User: A phenylalanine sits on a helix of my target, a bacterial response regulator transcription factor, flanked by aliphatic and acidic side chains. How does this minibinder meet that surface?

Target: MTDSKTILIIEDEKVILHTLKDFLEVEGYDVLIAGNGLVALELLNNTPMPDLLLLDMKMPKMNGWEFARAYSENFKERAPIIVATAAVDAEQRARDVNAIDWVEKPFNLDILLEKIKKYTFQ

Starting binder: MSEEERRARIEELIAQLKEYLEEIKNGGGSDEAKRQFRELARELLQLLYEMEEAEEEKEREEEQ

The two are predicted to dock like this:
Amino acid sequence: MTDSKTILIIEDEKVILHTLKDFLEVEGYDVLIAGNGLVALELLNNTPMPDLLLLDMKMPKMNGWEFARAYSENFKERAPIIVATAAVDAEQRARDVNAIDWVEKPFNLDILLEKIKKYTFQ
Amino acid sequence: MSEEERRARIEELIAQLKEYLEEIKNGGGSDEAKRQFRELARELLQLLYEMEEAEEEKEREEEQ
């Protein structure tokens, strides 16, 4: 399907990452995955810009904050970011990285999907 | 739910999700198979995130 939207998921826990990928593919999205921020940046340098990024803020090697800074420094045209983060101060954490929205872990998949639809089918 | 019970449920959910995903791929994705997949994925992710949050709390306590 040539007009499907592409989501990049950046998450270090493999079972979470693949479950989210499978879930979104069932919903009709194309999905790219990265297990850490460094892999995500390399992927972004080698693919067309996705339509939306789902970013886990806590990761080894390059945390979500470090990724977001490098992302803003290295890409002029940038997909919006939804952050996945712990409930405490989630809105402020999303603002710190210029995310368009957030989901509080542990999150409801229906809420996540609603937000993805909002930002990919305007 | 005990840690052992949680791990057993996670393994069960992974196996069930694989079966539904194969059904969706082979049959073109019936509405019932997709609904079942979504419900099981929701439960699996909830359990996985709960385990991740508990591990993070333990790490913070050890660093203090």

Expert: All structures and outcomes here are predictions from a structural model, plausible but never measured. The binder's second helix lies across that phenylalanine, target F23, and its neighbors I16, T19 and V26, and reaches the target's K105–F107 loop. Each trial makes swaps in the parent, the best binder so far.

User: What do R38→K and Y49→Q do in the first trial?

Expert: Computed binding is about unchanged, so the parent stays. Lysine keeps arginine's contact with target F23 and salt bridge to E27. Glutamine gives up the ring's contacts with target I16 and K105 but hydrogen-bonds to the F107 backbone, perhaps an even trade.

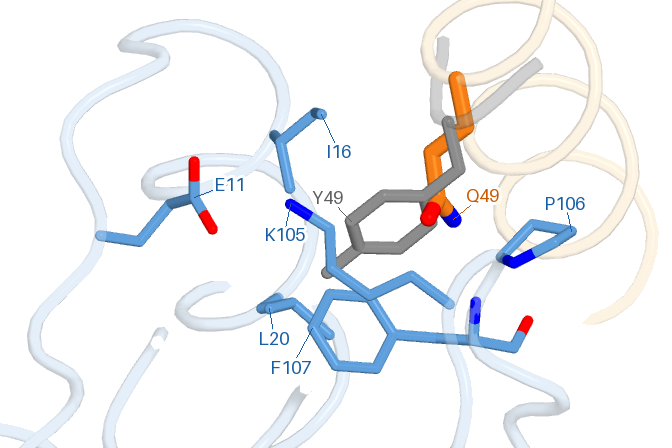
Y49→Q near target I16 and K105–F107, with the old side chain gray, the new one orange and target residues blue. Only one of the repeated predictions is pictured each time, with dashes for its possible hydrogen bonds; the text goes by what most predictions agree on, which may be fewer bonds.

User: And F37→Y with E52→D?

Expert: Predicted binding is weaker. On the second helix, F37 covers target D22, F23 and V26, whereas tyrosine keeps only F23. The shorter aspartate loses the salt bridge to target K105 and sits near like-charged E13. Either swap could be responsible.

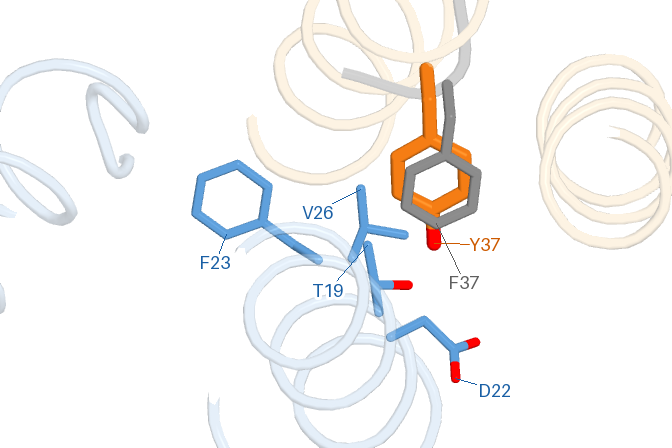
F37→Y beside target D22, F23 and V26.

User: What about E56→L and E59→F, near the binder's C-terminus?

Expert: The calculation disfavors them. Binder E56 loses its contact with target K58, and the new side chains only graze target E13 and V15, apparently burying little in return.

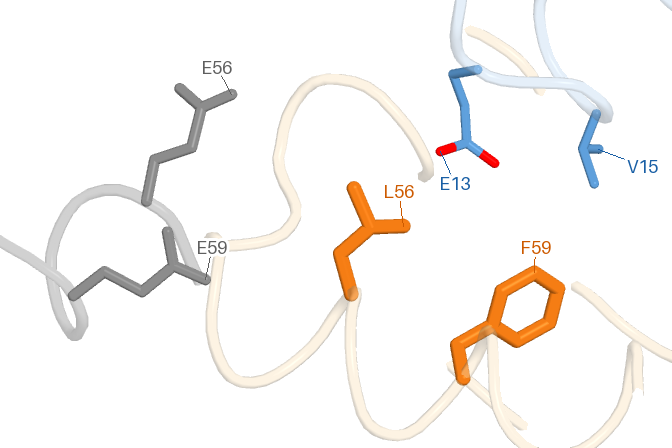
E56→L and E59→F near target E13 and V15, with the old binder laid onto the new pose.

User: How do K34→E, F37→P and R42→M fare?

Expert: Computed binding goes down sharply. Binder positions 34 and 37 both let go of the target, including V26. Methionine reaches target N108 and L109 but cannot replace arginine's salt bridge to D110. Proline, lacking a backbone NH, may also distort the helix.

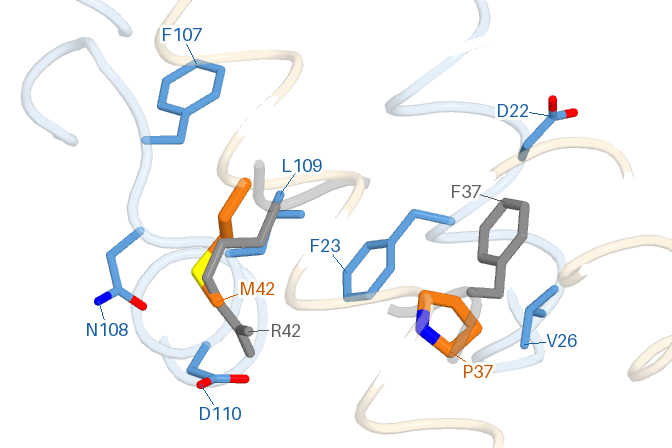
R42→M and F37→P with target F23, V26, L109 and D110.

User: Suppose the swaps are L17→I, K34→R and E56→R?

Expert: The calculation is indifferent. Position 17, on the binder's first helix, contributes little contact either way. R34 hydrogen-bonds to the target V26 backbone, while R56 faces the like charges of target K58 and K105, so gain and loss may cancel.

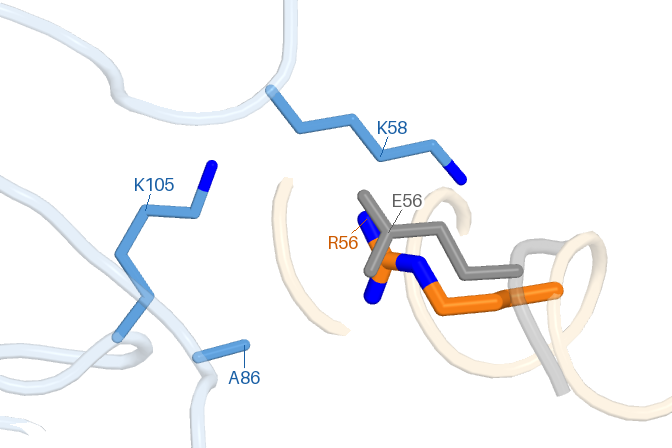
E56→R near target K58 and K105.

User: And a trial of L17→E, K34→L and L44→M?

Expert: It is computed to be unfavorable. Glutamate brings a negative charge near target D22, and leucine only brushes V26, which lysine rested against. Methionine preserves the contact with target T19, making the other two likelier causes.

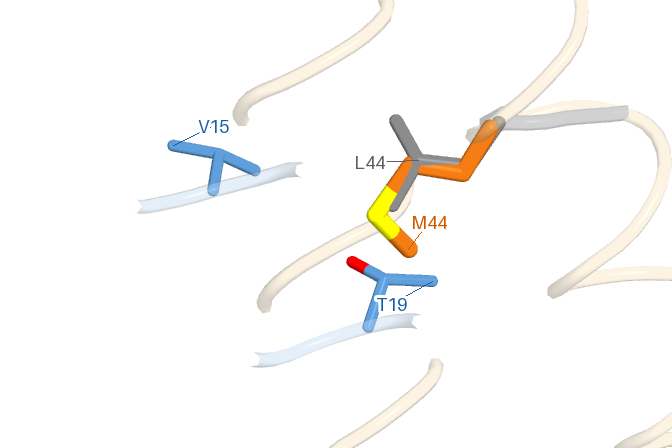
L44→M beside target V15 and T19.

User: What comes of R38→N, Y49→N and E52→Y?

Expert: They give weaker predicted binding. The salt bridges to target E27 and K105 both disappear, and N49 retains only target P106, seemingly too short for glutamine's backbone hydrogen bond. Y52 hydrogen-bonds to target E13, apparently without making up the difference.

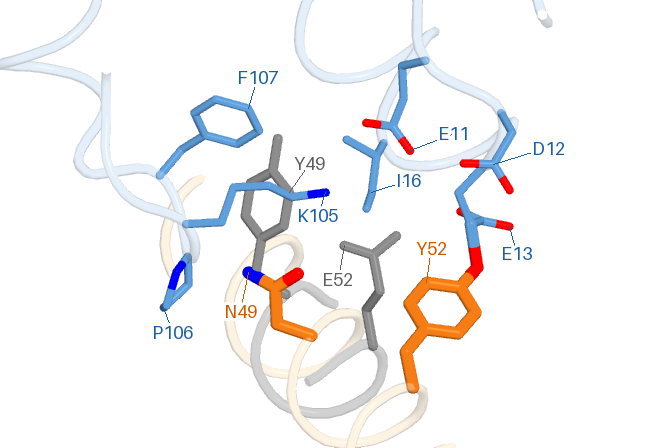
Y49→N and E52→Y near target E13 and K105–F107.

User: How about K34→W with Y49→A?

Expert: The pair is strongly disfavored by the calculation. Tryptophan still meets target V26, but alanine abandons I16, K105 and F107, touching only P106. Leaving that space empty may be the cost, though tryptophan's share is unknown.

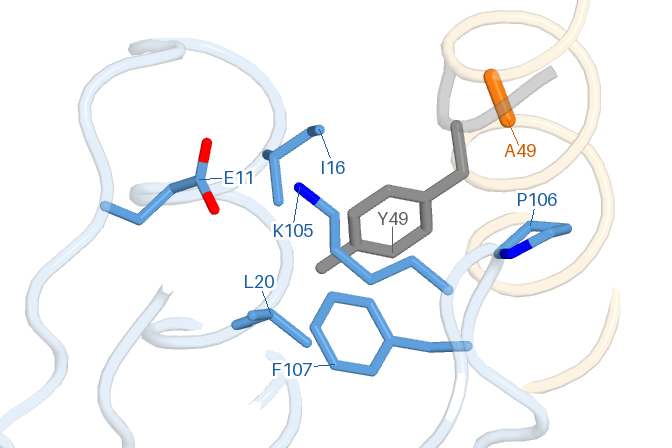
Y49→A near target I16 and K105–F107.

User: What happens with L45→Q and E52→D?

Expert: Predicted binding is much weaker. L45 sits mid-interface among target I16, T19, L20 and L109. Glutamine turns instead to target P106 and F107, aspartate loses the K105 salt bridge, and the binder shifts position. That largely nonpolar hollow probably suits an amide poorly.

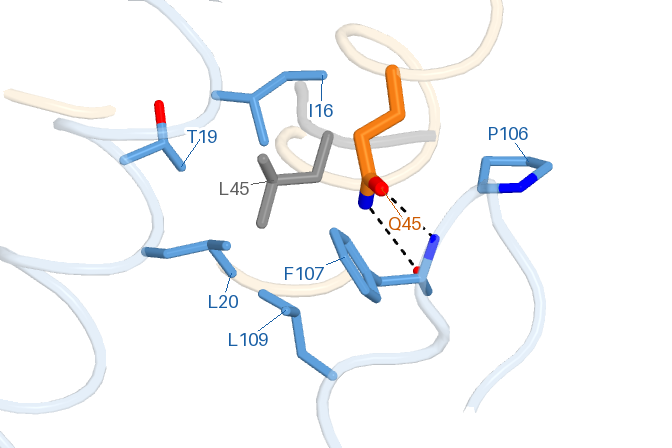
L45→Q among target I16, T19, L20, F107 and L109.

User: And R38→K, L45→V and Y49→Q together?

Expert: Computed binding goes up, and this becomes the parent. Valine touches target T19 and L109, giving up I16 and L20. K38 keeps the salt bridge to target E27, and Q49 lies along K105–F107 with its backbone hydrogen bond. The other two swaps were neutral in the first trial, so valine appears to make the difference in this combination, perhaps by letting the helix seat better.

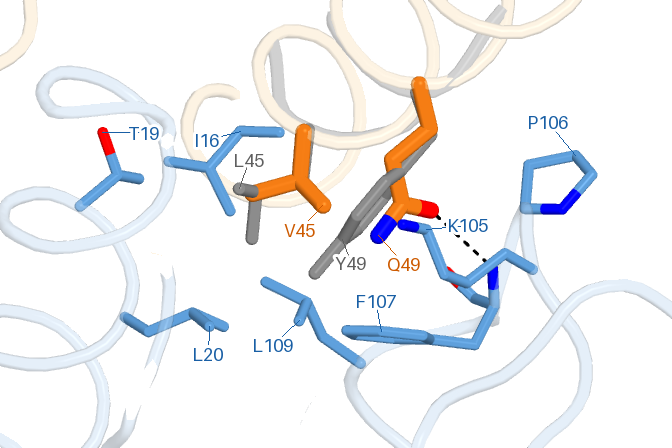
Y49→Q and L45→V near target T19, K105–F107 and L109.

User: What of E59→A and E61→R?

Expert: Predicted binding holds level, and the parent stays. Neither position, near the end of the second helix, steadily touches the target before or after.

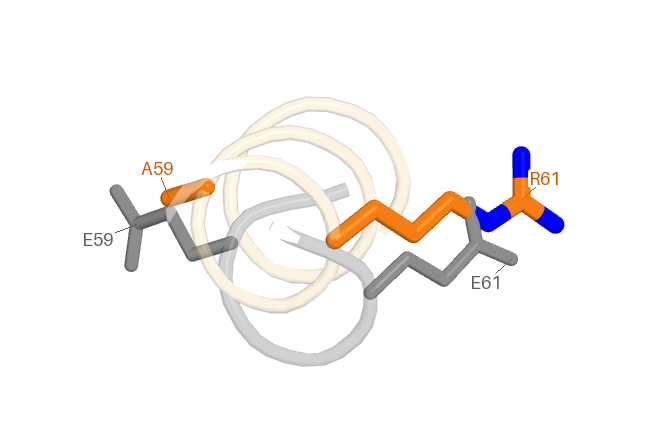
E59→A and E61→R, with no target residue close enough to draw.

User: What do F37→R, K38→V and L44→D do?

Expert: They are computed to be highly unfavorable. Arginine forms a salt bridge to target D22 but leaves F23 and V26. Valine loses target F23 and E27, aspartate loses V15 and T19, and the binder moves. One new ion pair seems a poor exchange for so much nonpolar contact.

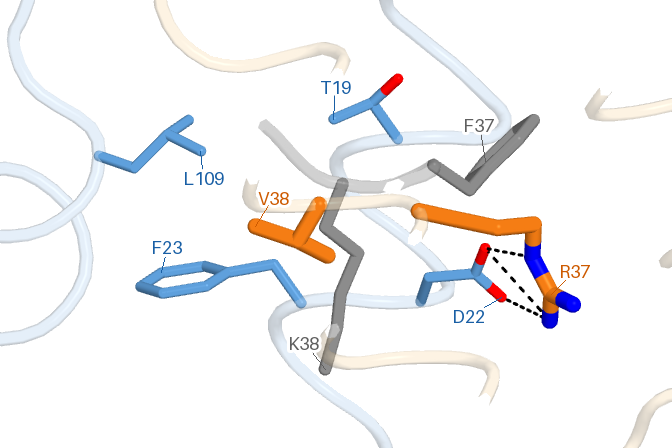
F37→R and K38→V near target D22 and F23, with the old binder laid onto the new pose.

User: And Q49→H with E52→R?

Expert: Computed binding goes down. Histidine keeps target P106 but loses the F107 hydrogen bond. Although E52 sits near the target's acidic D12 and D56, it pairs with K105, and arginine turns that attraction into likely repulsion.

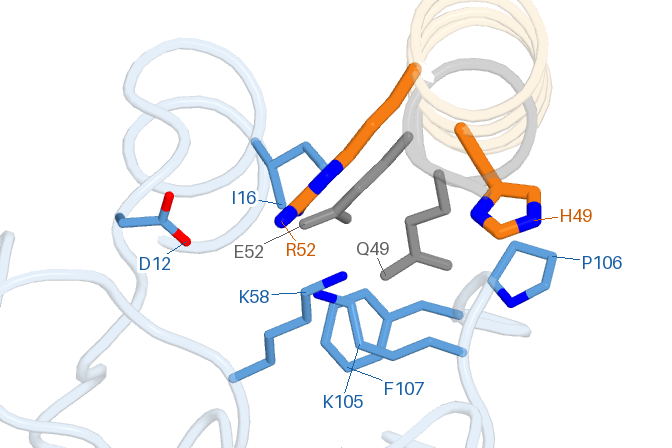
Q49→H and E52→R near target D12 and K105–F107.

User: How does the trial of A41→R and E52→A go?

Expert: Predicted binding is far weaker, and no reliable placement of the binder emerges, so the cause is uncertain. A41 lightly touches target T19, F23 and L109, where arginine may not fit, and alanine at 52 cannot pair with target K105.

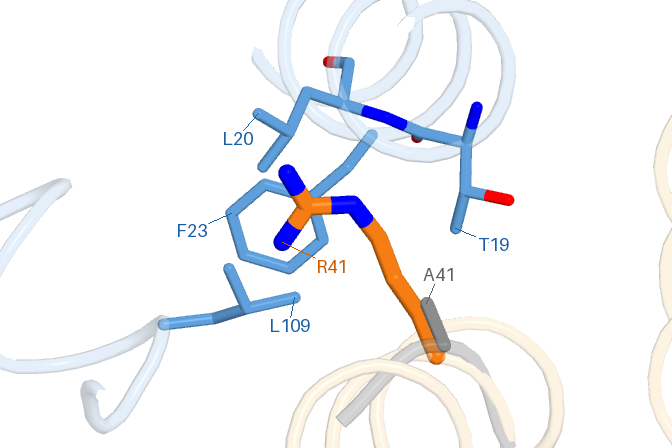
A41→R near target T19, F23 and L109, with the variant laid onto the parent's pose.

User: What about Q46→M and E53→I?

Expert: The calculation favors them, and this design becomes the parent. Neither original residue steadily touches the target. Methionine now meets target P106, and isoleucine meets K105 and P106. Together they plausibly extend nonpolar cover over the proline ring, though their contributions cannot be separated.

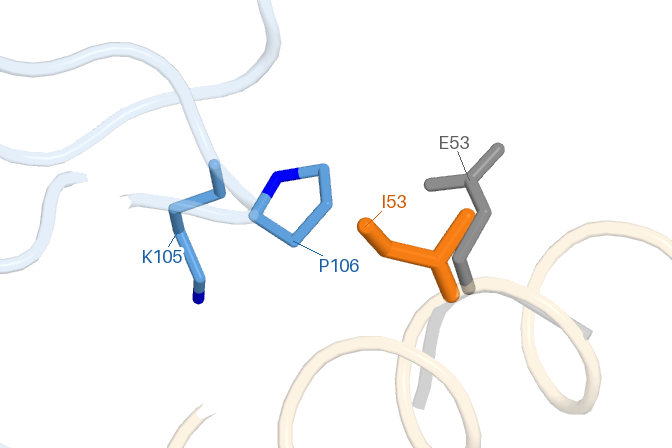
E53→I beside target K105 and P106.

User: And E50→P with E56→F?

Expert: The pair is computed to be unfavorable. Phenylalanine forfeits the salt bridge to target K58 and finds no steady partner. Proline may disturb the second helix, which would fit binder M46 losing target P106.

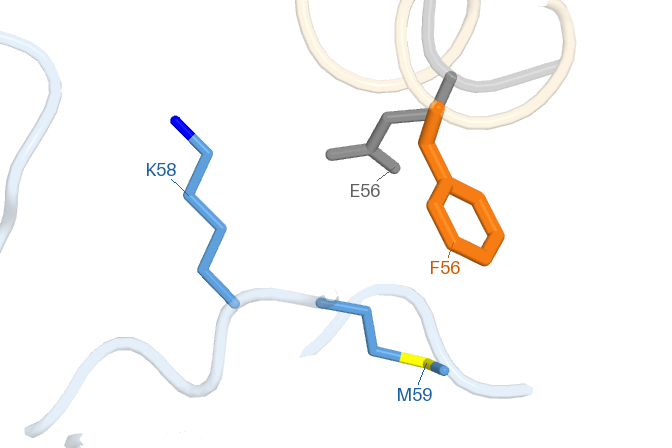
E56→F near target K58 and M59.

User: What do L44→V and L48→A do?

Expert: Computed binding hardly moves, so the parent stays. Valine still touches target T19, and alanine still touches V15 and I16, suggesting that leucine's bulk is dispensable here.

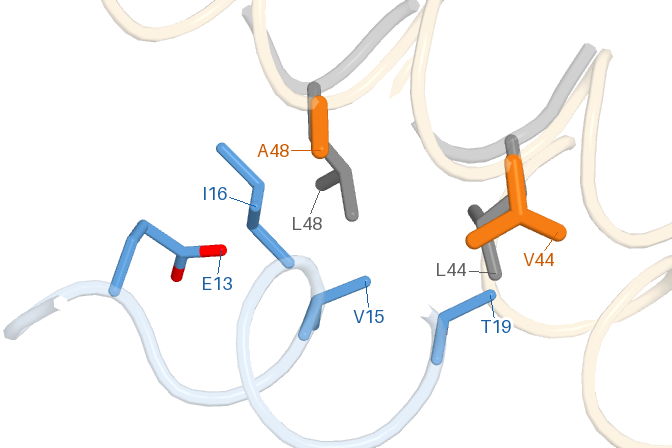
L48→A and L44→V near target V15, I16 and T19.

User: Which design is best overall?

Expert: The one carrying R38→K, L45→V, Q46→M, Y49→Q and E53→I. Its predicted binding is stronger than the starting binder's, and its interface is modelled with confidence.

Final binder: MSEEERRARIEELIAQLKEYLEEIKNGGGSDEAKRQFKELARELVMLLQEMEIAEEEKEREEEQ

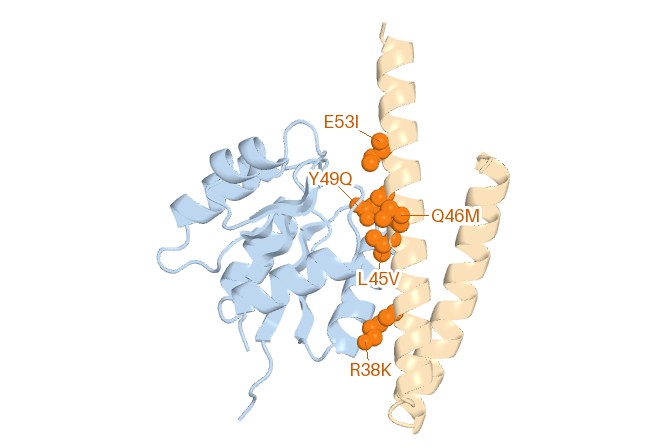
The final complex, with the target pale blue, the binder pale orange and side chains that differ from the start as orange spheres.

User: So what does this target want from a binder?

Expert: The predictions favor a helix with a nonpolar center: F37 against target D22 and V26, a small residue at 41, and valine at 45 against target T19 and L109. Binder positions 44 and 48, over target V15, I16 and T19, tolerate smaller nonpolar side chains. At the target's K105–F107 loop, the predictions favor M46 and I53 covering P106, with Q49 hydrogen-bonding to the backbone, though tyrosine also serves at 49 in the starting design.

Around that center they favor complementary charges: lysine or arginine at 38 for target E27, R42 for D110, E52 for K105 and, less clearly, E56 for K58.

The things to avoid, all inferred from combined swaps, are prolines in the second helix, polar or charged residues at 37, 41, 44 and 45, short side chains at 38 and 49, and replacing E52.